# Nanobody Mutations Against a Methyltransferase Domain, Step by Step

The target is methylated-DNA--[protein]-cysteine S-methyltransferase from an Actinomycetota bacterium.

Target sequence, numbered from its first residue: MRPKPVELSADSFNTTNGTGWIIFSDRGLRALKLPKTGAKQPAGTRLKKTNISKMLEAYFKGKKTVFDAKIDWSQYSEFEKKTLAGCAQIKYGEKISYKELARKIKSDKAFRAVGNALNKNRLPGIIPCHRIVRSDGSPGGFASGETTKKRLLELEKI

Starting nanobody, numbered the same way: QVQLQESGGGTVQPGGSLKLSCSAAPEIRSRISYMGWFRQAPGQEREFVAGITKRLGYEYYADSVKGRFTISRDNAMNAVYLQMNSVKAEDTAVYYCAAGKRIYSWDDEKEYDYWGQGTQVTVSS

Predicted structure:
């Protein structure tokens, strides 16, 4: 027998750069669709209000925001969870290197594995992978593209 | 002054269950963002058991307890619980609650700013 499908809900939030969408299940937040003009409700979701949408509006207006929401961690491997949870400790306005993150979480493997795990992040901004940069200060890769990473860094004035 | 208070320790038979509780004093609640449990058996070094973040809902378990123990937390009241199921003789130890502001390595005691006094768990027939 097939397992029951995960029921997904979505709520929108509005910014000067367009509409964003937060997708969630009964286990927590699953994905963030970054604001863009004309963004429509994600397929396969039902509309449901969440208080995180107001926090996201404030964040994208450049307000210092500390997100407090349950995340659906079931989407991630154990190493991905370890890496993303460590990333979540980096505060608004700070940045550290991939090497430093690997050291802090006591990863015995190459920094490429840390980078690969960070690229699995489906909640940019909320899980602040944009705050992890190369040792020379250059942005490095990002799941939503390097331009998006630069914008998030500029939003936080770093 | 007591900043973390454990409760729920006691004697339990092998295969049994026990639930530990830890509460944070109001004075430190704004200064902690994670809580966890360590344990120390006689003649052994203190070891990490389980931990949970206050935000984002991340839980982490030592391999020796994974699948048998479950960590949970109260809402913003800043309490943490350890549900111990299928207990074994090797789980006999003093269990310590610990908390801090920023965590990268759960088994590194230096990352925990506050410690409880400990509560004894004894697994015996």
């Amino acid at each position: 027998m097939r397992p029951k499908p995960v029921e997904l809900s979505a709520d929108s939030f509005n910014t000067t750069n367009g509409t964003g969408w937060i997708i969630f299940s009964d286990r927590g937040l699953r994905a963030l669709k970054l604001p863009k003009t004309g963004a429509k409700q994600p397929a396969g979701t039902r509309l449901k209000k969440t208080n995180i949408s107001k926090m996201l509006e404030a964040y994208f207006k450049g307000k210092k925001t500390v997100f407090d929401a349950k995340i659906d961690w079931s989407q991630y491997s154990e190493f991905e969870k370890k890496t993303l949870a460590g990333c979540a400790q980096i505060k608004y306005g700070e940045k550290i290197s991939y090497k430093e993150l690997a050291r802090k979480i006591k990863s015995d493997k190459a920094f490429r594995a840390v980078g690969n795990a960070l690229n699995k992040n489906r909640l940019p901004g909320i899980i602040p992978c944009h705050r992890i940069v190369r040792s020379d200060g250059s942005p490095g890769g990002f799941a939503s593209g390097e331009t998006t990473k630069k914008r998030l860094l500029e939003l936080e004035k770093i | 002054q007591v900043q973390l208070q454990e409760s729920g320790g006691g004697t339990v038979q092998p295969g049994g269950s026990l639930k530990l509780s830890c509460s944070a004093a109001p004075e430190i609640r704004s200064r902690i963002s994670y809580m966890g449990w360590f344990r120390q058996a006689p003649g052994q070094e203190r070891e990490f058991v389980a931990g949970i973040t206050k935000r984002l809902g991340y839980e982490y378990y030592a391999d020796s307890v994974k699948g048998r123990f479950t960590i949970s937390r109260d809402n913003a009241m800043n309490a943490v619980y350890l549900q111990m199921n299928s207990v074994k003789a090797e789980d006999t130890a003093v269990y310590y609650c610990a908390a801090g502001k920023r965590i990268y390595s759960w088994d590194d005691e230096k990352e925990y700013d506050y410690w409880g006094q400990g509560t004894q768990v004894t697994v015996s027939s």

The structures here are models, and every verdict on binding is also computed, taken from how a structure prediction model rated the interface, not from a measurement.

## Step 1: Y58D

Here's what Y58D does to this binder: it is predicted to lower affinity by a large margin. Tyr58 sits in CDR2, and in the starting design, the first incumbent, its ring lay against the target's Trp73, Lys81 and Ala85. With Asp58 the model no longer settled on a reliable way of docking. Asp is small and charged, so it probably could not replace the ring's contact with Trp73. The starting design remained the incumbent.

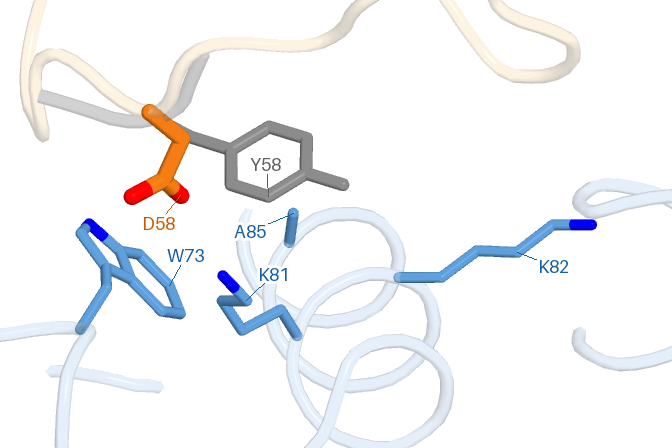
Close-up of Y58D laid onto the earlier design's pose, with the old side chain in gray, the new one in orange and the target's Trp73, Lys81, Lys82 and Ala85 in blue. In every panel, a dashed line is a polar contact in that particular model; the description keeps to bonds found in a majority of the models.

## Step 2: L56Q/Y58M

For the L56Q/Y58M variant, the interface with the target is predicted to bind far worse. Both positions are in CDR2. Leu56 packed on the target's Ile71, while its backbone hydrogen-bonded with Ala69, Ile71 and Trp73. Tyr58 covered Trp73, Lys81 and Ala85. The double mutant gave no dependable pose. Polar Gln is a poor match for greasy Ile71, which may have contributed, but the pair can't be separated here. The incumbent stayed.

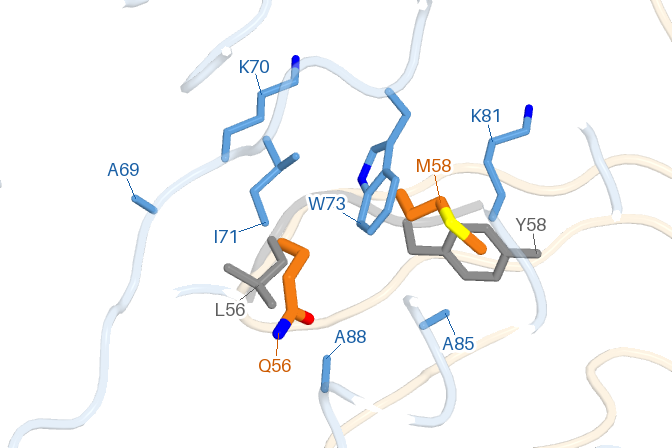
Close-up of L56Q/Y58M with the target's Ala69, Lys70, Ile71, Trp73, Lys81, Ala85 and Ala88.

## Step 3: R55K

Against the target, R55K makes for a much worse binder, according to the prediction. Arg55, also in CDR2, packed on the target's Val66 and Asp68, and its side chain hydrogen-bonded to the backbone of Phe67. Lys keeps the positive charge, yet the modelled complex lost its definition. Charge alone therefore seems not to have been enough in this design, and the lost hydrogen bond to Phe67 is one possible reason. Arg55 was kept.

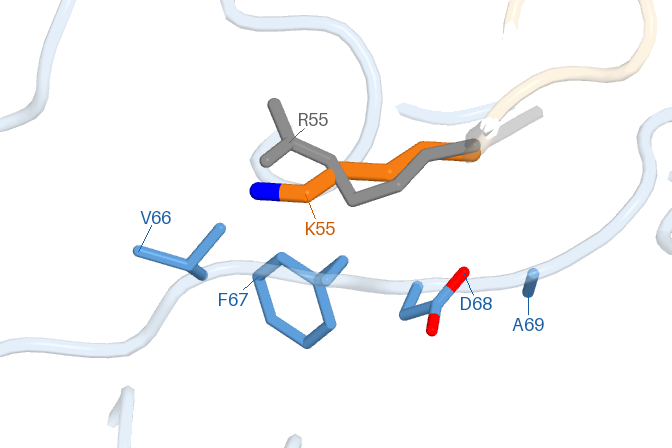
Close-up of R55K with the target's Val66, Phe67, Asp68 and Ala69.

## Step 4: Y58D/Y104V

Record for Y58D/Y104V. Predicted outcome: a large loss of affinity. This step repeated Y58D and added a mutation in CDR3, where Tyr104 nestled among the target's Gly86, Gln89, Ile90, Leu101, Lys104 and Ile105. Again no trustworthy pose emerged. Val is much smaller than Tyr and has no ring, so it would be expected to fill that site poorly. But Y58D had already failed alone, so this result says little about Val104. The incumbent was unchanged.

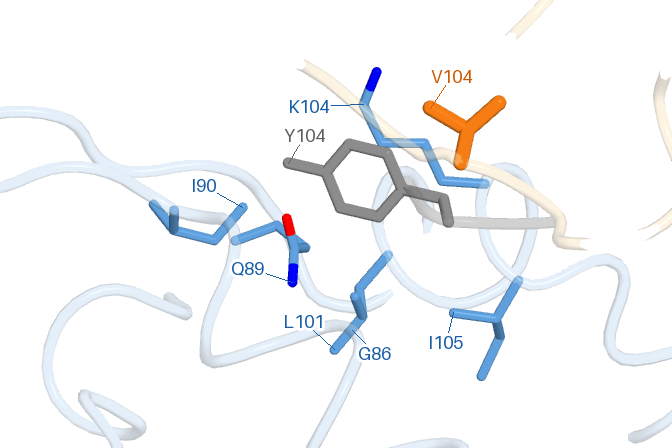
Close-up of Y104V laid onto the earlier design's pose, with the target's Gly86, Gln89, Ile90, Leu101, Lys104 and Ile105.

## Step 5: I103L/Y104F

Grafting I103L/Y104F onto the incumbent is predicted to loosen its grip on the target severely. These are neighbors in CDR3. Ile103 hydrogen-bonded through its backbone to the target's Gln89, and Tyr104 filled the site between Gly86 and Ile105. Both replacements are conservative: Leu is an isomer of Ile, and Phe is Tyr without its hydroxyl. Even so, the model lost confidence in the docking. The old contacts don't show which mutation was to blame, and neither was carried forward.

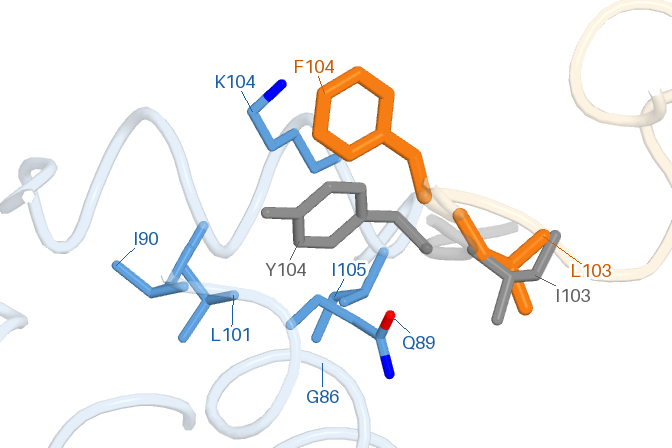
Close-up of Y104F/I103L laid onto the earlier design's pose, with the target's Gly86, Gln89, Ile90, Leu101, Lys104 and Ile105.

## Step 6: D108E

Here's what D108E does to this binder: it lowers the predicted affinity, plainly but less drastically than the mutations before it. Asp108, in CDR3, rested against the target's Lys106. Glu has the same negative charge on a side chain one carbon longer, but its pose could not be modelled with confidence. Since the charge is unchanged, the extra length is the likelier problem. Asp108 stayed in the incumbent.

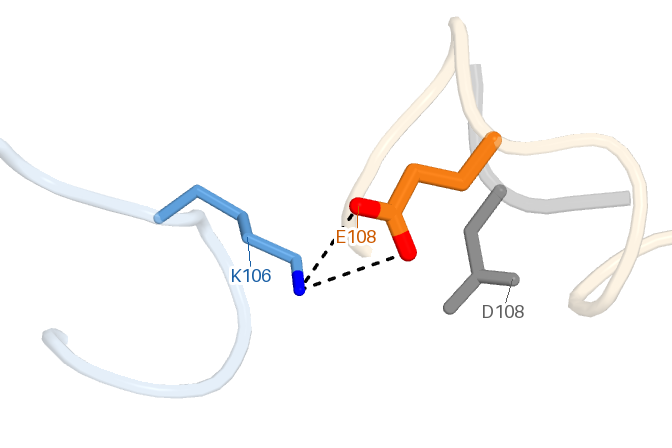
Close-up of D108E with the target's Lys106.

## Step 7: R55Y/L56Y

For the R55Y/L56Y variant, the interface is predicted to bind the target far worse. Arg55 had been next to the target's Asp68 and hydrogen-bonded to the Phe67 backbone, while Leu56 packed on Ile71. With two tyrosines in their place, the binding mode became uncertain. R55Y removes a positive charge facing Asp68, a plausible cost, though L56Y may have done as much harm. The incumbent held.

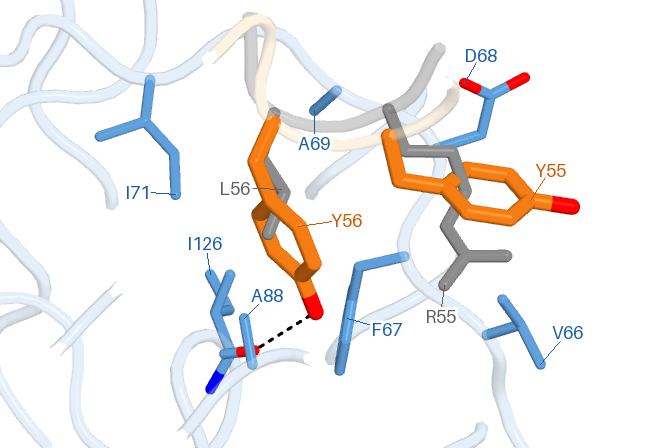
Close-up of L56Y/R55Y with the target's Val66, Phe67, Asp68, Ala69, Ile71, Ala88 and Ile126.

## Step 8: Y58F

Against the target, Y58F makes for a better binder by the model's reckoning. Phe58 kept all three of Tyr58's contacts, with the target's Trp73, Lys81 and Ala85. The only change elsewhere was that the binder's Tyr104 no longer packed on Leu101. Tyr58's hydroxyl had no recorded hydrogen bond to the target, so losing a polar group from a largely nonpolar contact may have helped. Y58F was carried forward as the new incumbent.

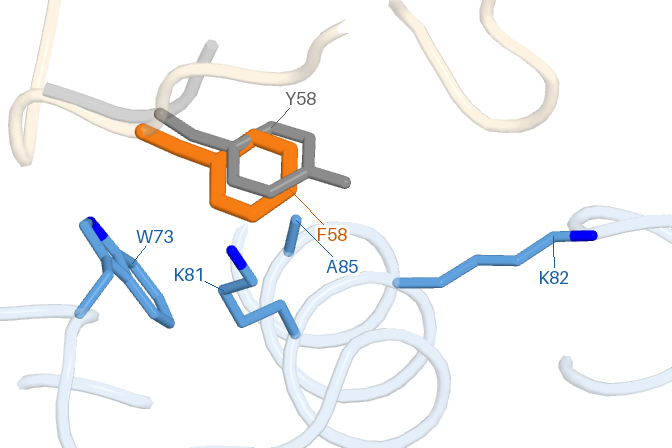
Close-up of Y58F with the target's Trp73, Lys81, Lys82 and Ala85.

## Step 9: L56E

Record for L56E, made on the Phe58 design. Predicted outcome: a large loss of affinity. Leu56 still packed on the target's Ile71 and used its backbone to hydrogen-bond with Ala69, Ile71 and Trp73. With Glu56, no convincing pose was found. Placing a negative charge against Ile71 is probably unfavorable, because the charge would give up water for a greasy neighbor. Leu56 stayed.

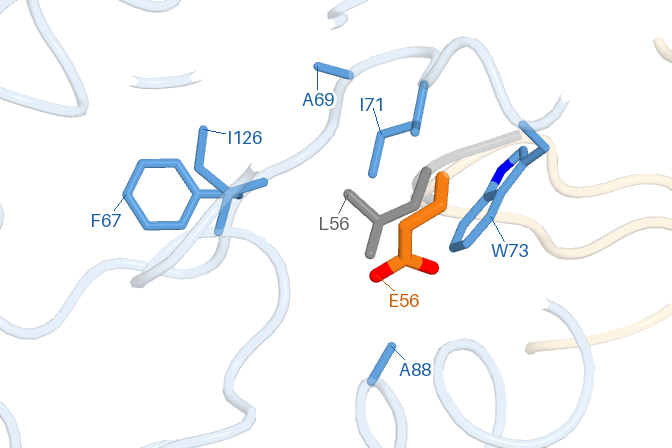
Close-up of L56E laid onto the earlier design's pose, with the target's Phe67, Ala69, Ile71, Trp73, Ala88 and Ile126.

## Step 10: Y104S

Grafting Y104S onto the incumbent loosens its predicted grip on the target dramatically. Tyr104 now packed on the target's Gly86, Gln89, Lys104 and Ile105. Ser104 left the model without a stable answer for how the two proteins meet. This time the mutation stood alone, so the loss belongs to position 104. Ser is tiny and has no ring, and would likely leave much of the site empty. The incumbent did not change.

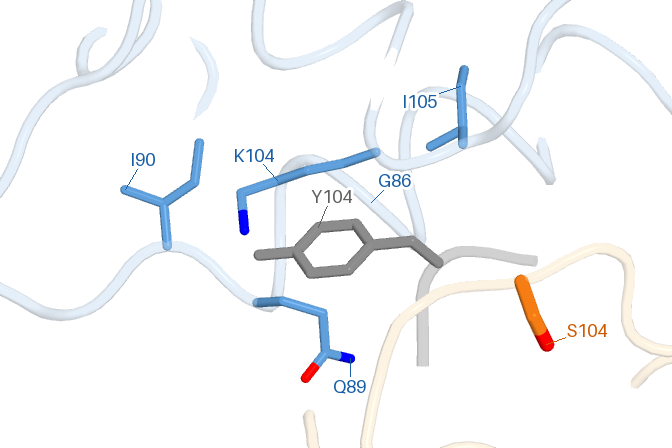
Close-up of Y104S with the target's Gly86, Gln89, Ile90, Lys104 and Ile105.

## Step 11: L56F/Y104W

Here's what L56F/Y104W does to this binder: it leaves the predicted affinity about the same. Phe56 reached the target's Phe67, Ile71, Ala88 and Ile126, but its backbone kept only the hydrogen bond to Trp73, losing those with Ala69 and Ile71. Trp104 gained Ile90 and Leu101 and lost Ile105. Nearby, Arg102 picked up packing on Gln89 while Ile103 lost its backbone hydrogen bond there. The gains and losses may have canceled out. Neither mutation was kept.

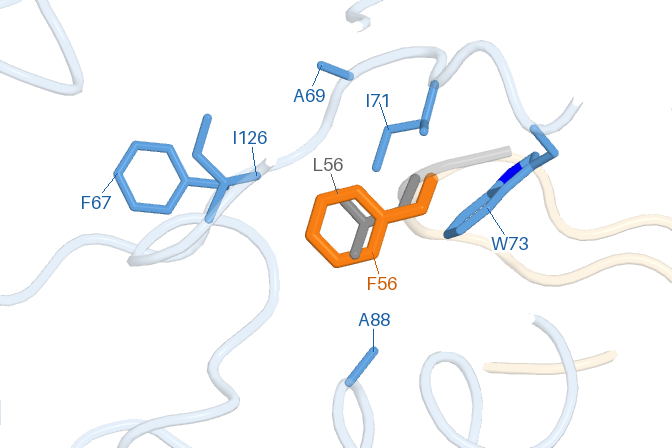
Close-up of L56F with the target's Phe67, Ala69, Ile71, Trp73, Ala88 and Ile126.

## Step 12: I103V

For the I103V variant, the interface with the target is predicted to bind better. The contacts don't explain why. Val103 lost the backbone hydrogen bond to the target's Gln89 and was left with only a marginal touch, and Arg55's side chain let go of the Phe67 backbone. Val is one carbon smaller than Ile, which might ease the fit of the loop, but that is a guess. I103V joined Y58F in the incumbent.

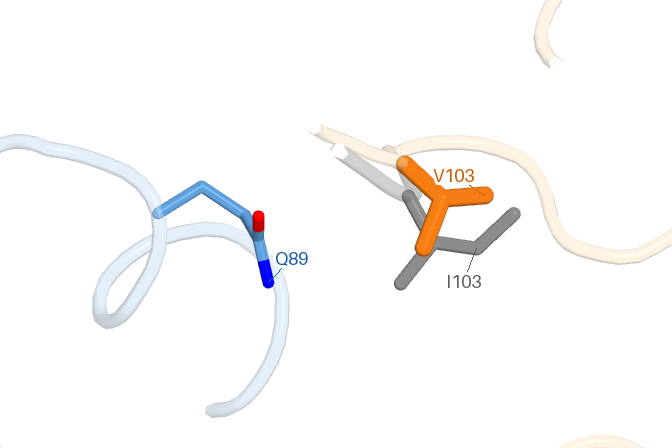
Close-up of I103V with the target's Gln89.

## Step 13: L56M/V103S

Against the target, L56M/V103S makes for a far worse binder, the model predicts. In the incumbent, Leu56 packed on the target's Phe67 and Ile71 and kept its backbone hydrogen bond to Trp73, while Val103 made little contact with Gln89. The double mutant had no reliable pose. Met is still greasy, whereas Ser swaps a nonpolar side chain for a polar one, but the pair does not reveal which change mattered. The incumbent stood.

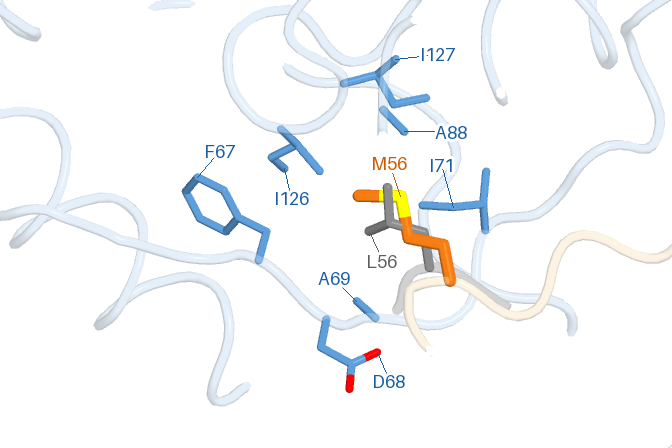
Close-up of L56M with the target's Phe67, Asp68, Ala69, Ile71, Ala88, Ile126 and Ile127.

## Step 14: L56T

Record for L56T. Predicted outcome: a large loss of affinity. Leu56 was packing on the target's Phe67 and Ile71, and with Thr56 the model could no longer place the binder convincingly. Thr is smaller and more polar than Leu, so it likely offers those two residues too little greasy surface. Leu56 was retained.

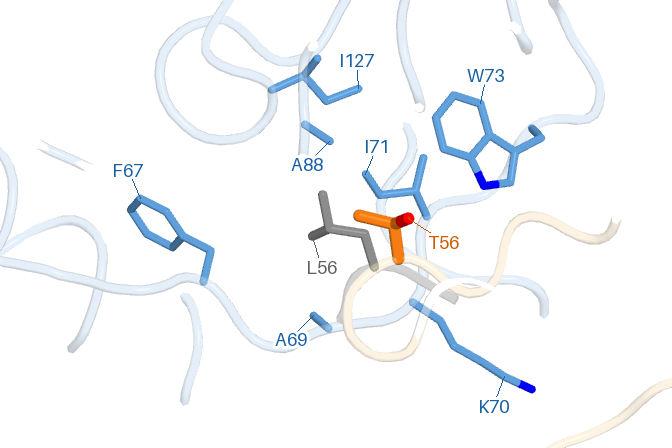
Close-up of L56T with the target's Phe67, Ala69, Lys70, Ile71, Trp73, Ala88 and Ile127.

## Step 15: T53L/F58M

Grafting T53L/F58M onto the incumbent improves its predicted grip on the target. Thr53, in CDR2, had no steady contact with the target, whereas Leu53 packed on Ala85. Met58 held on to Trp73, Lys81 and Ala85, just as Phe58 had. Arg55 also gained a backbone-to-backbone hydrogen bond with Ala69. The added nonpolar contact from Leu53 is a reasonable explanation, but the two mutations were not tested apart. Both entered the new incumbent.

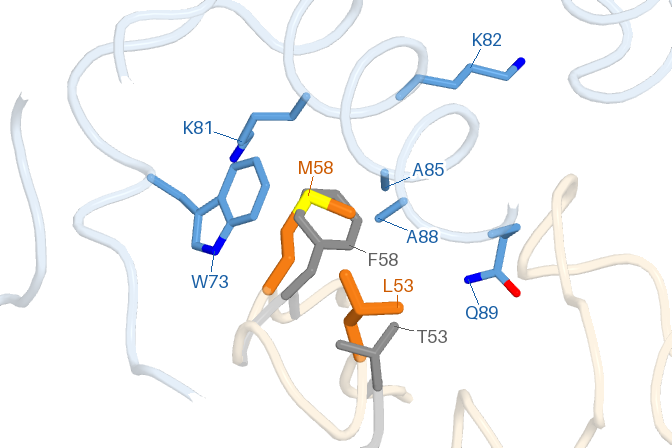
Close-up of F58M/T53L with the target's Trp73, Lys81, Lys82, Ala85, Ala88 and Gln89.

## Step 16: R55K

Here's what R55K does to this binder on the newer background: it keeps predicted affinity about the same. Lys55 reproduced everything Arg55 was doing, namely packing on the target's Val66 and Asp68, a salt bridge with Asp68 and the backbone hydrogen bond with Ala69. In this incumbent, Arg55 no longer had the side-chain hydrogen bond to Phe67 seen at the start, so Lys probably had less to lose. With no gain, Arg55 stayed.

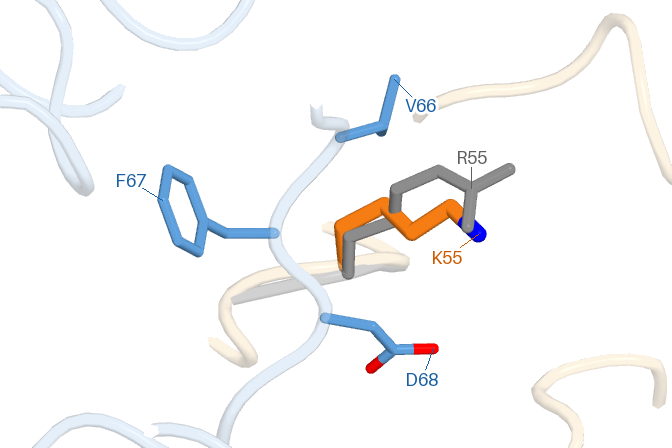
Close-up of R55K with the target's Val66, Phe67 and Asp68.

## Step 17: M58I

For the M58I variant, the interface with the target is predicted to bind worse. Ile58 still packed on Trp73, Lys81 and Ala85, and Arg55's side chain even gained hydrogen bonds to the backbones of Phe67 and Ala88. The contact record therefore doesn't account for the drop. Ile is shorter and stiffer than Met, so it may fit less snugly. Met58 was kept.

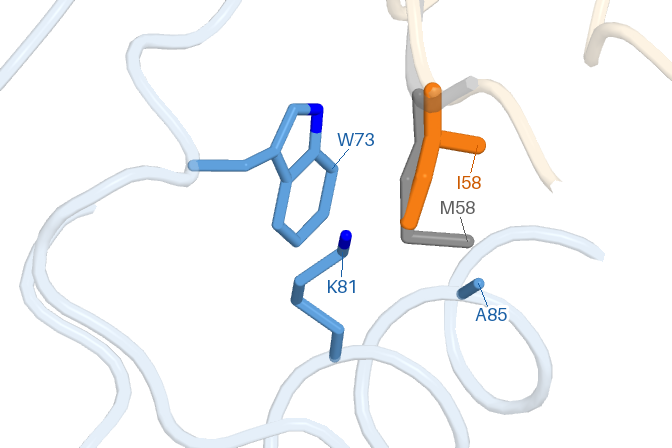
Close-up of M58I with the target's Trp73, Lys81 and Ala85.

## The resulting design

The overall best is the design from step 15, carrying T53L, Y58M and I103V relative to the start. It is predicted to bind far better than the starting nanobody, with a confidently modelled interface.

Final sequence: QVQLQESGGGTVQPGGSLKLSCSAAPEIRSRISYMGWFRQAPGQEREFVAGILKRLGMEYYADSVKGRFTISRDNAMNAVYLQMNSVKAEDTAVYYCAAGKRVYSWDDEKEYDYWGQGTQVTVSS

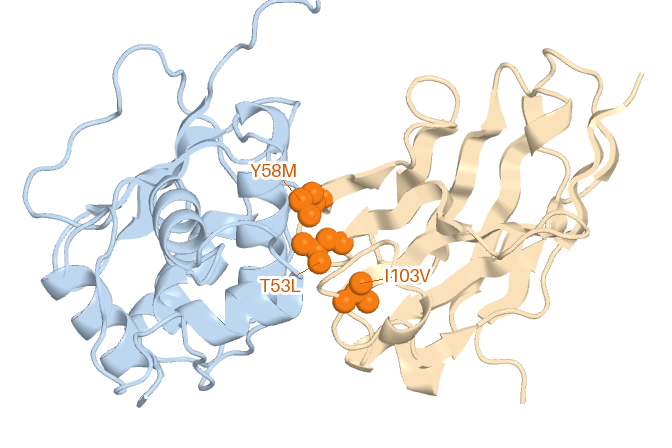
The whole final complex, with the target in pale blue, the binder in pale orange and the side chains that differ from the start as orange spheres.

## What this target wants from a binder

The predictions favor a greasy CDR2 side chain at position 58, over the target's Trp73, Lys81 and Ala85. Phe improved on Tyr, Met was accepted alongside T53L, Ile was weaker than Met, and Asp failed. Leu53 may add useful contact with Ala85, though it was never tried alone.

Position 56 favors Leu against Phe67 and Ile71. Glu and Thr each failed alone; Gln, Tyr and Met failed only within pairs, and Phe was tolerated alongside Y104W. Position 55 favors a positive charge near Asp68, with Arg the safer choice, since Lys matched it only in the later background.

In CDR3, position 104 favors a large aromatic side chain. Ser failed alone, and Trp was tolerated in a pair. Phe and Val failed only in company, so they remain unsettled. Val beat Ile at 103, for reasons the contacts don't show. Asp108, which pairs with Lys106 in the final model, is favored over the longer Glu.

Arg102 was never varied, but its modelled salt bridge with Glu94 and its side-chain hydrogen bond to the Gln89 backbone make it a sensible residue to keep. Above all, the predictions advise against putting charged or small polar side chains where the binder meets the target's greasy surface.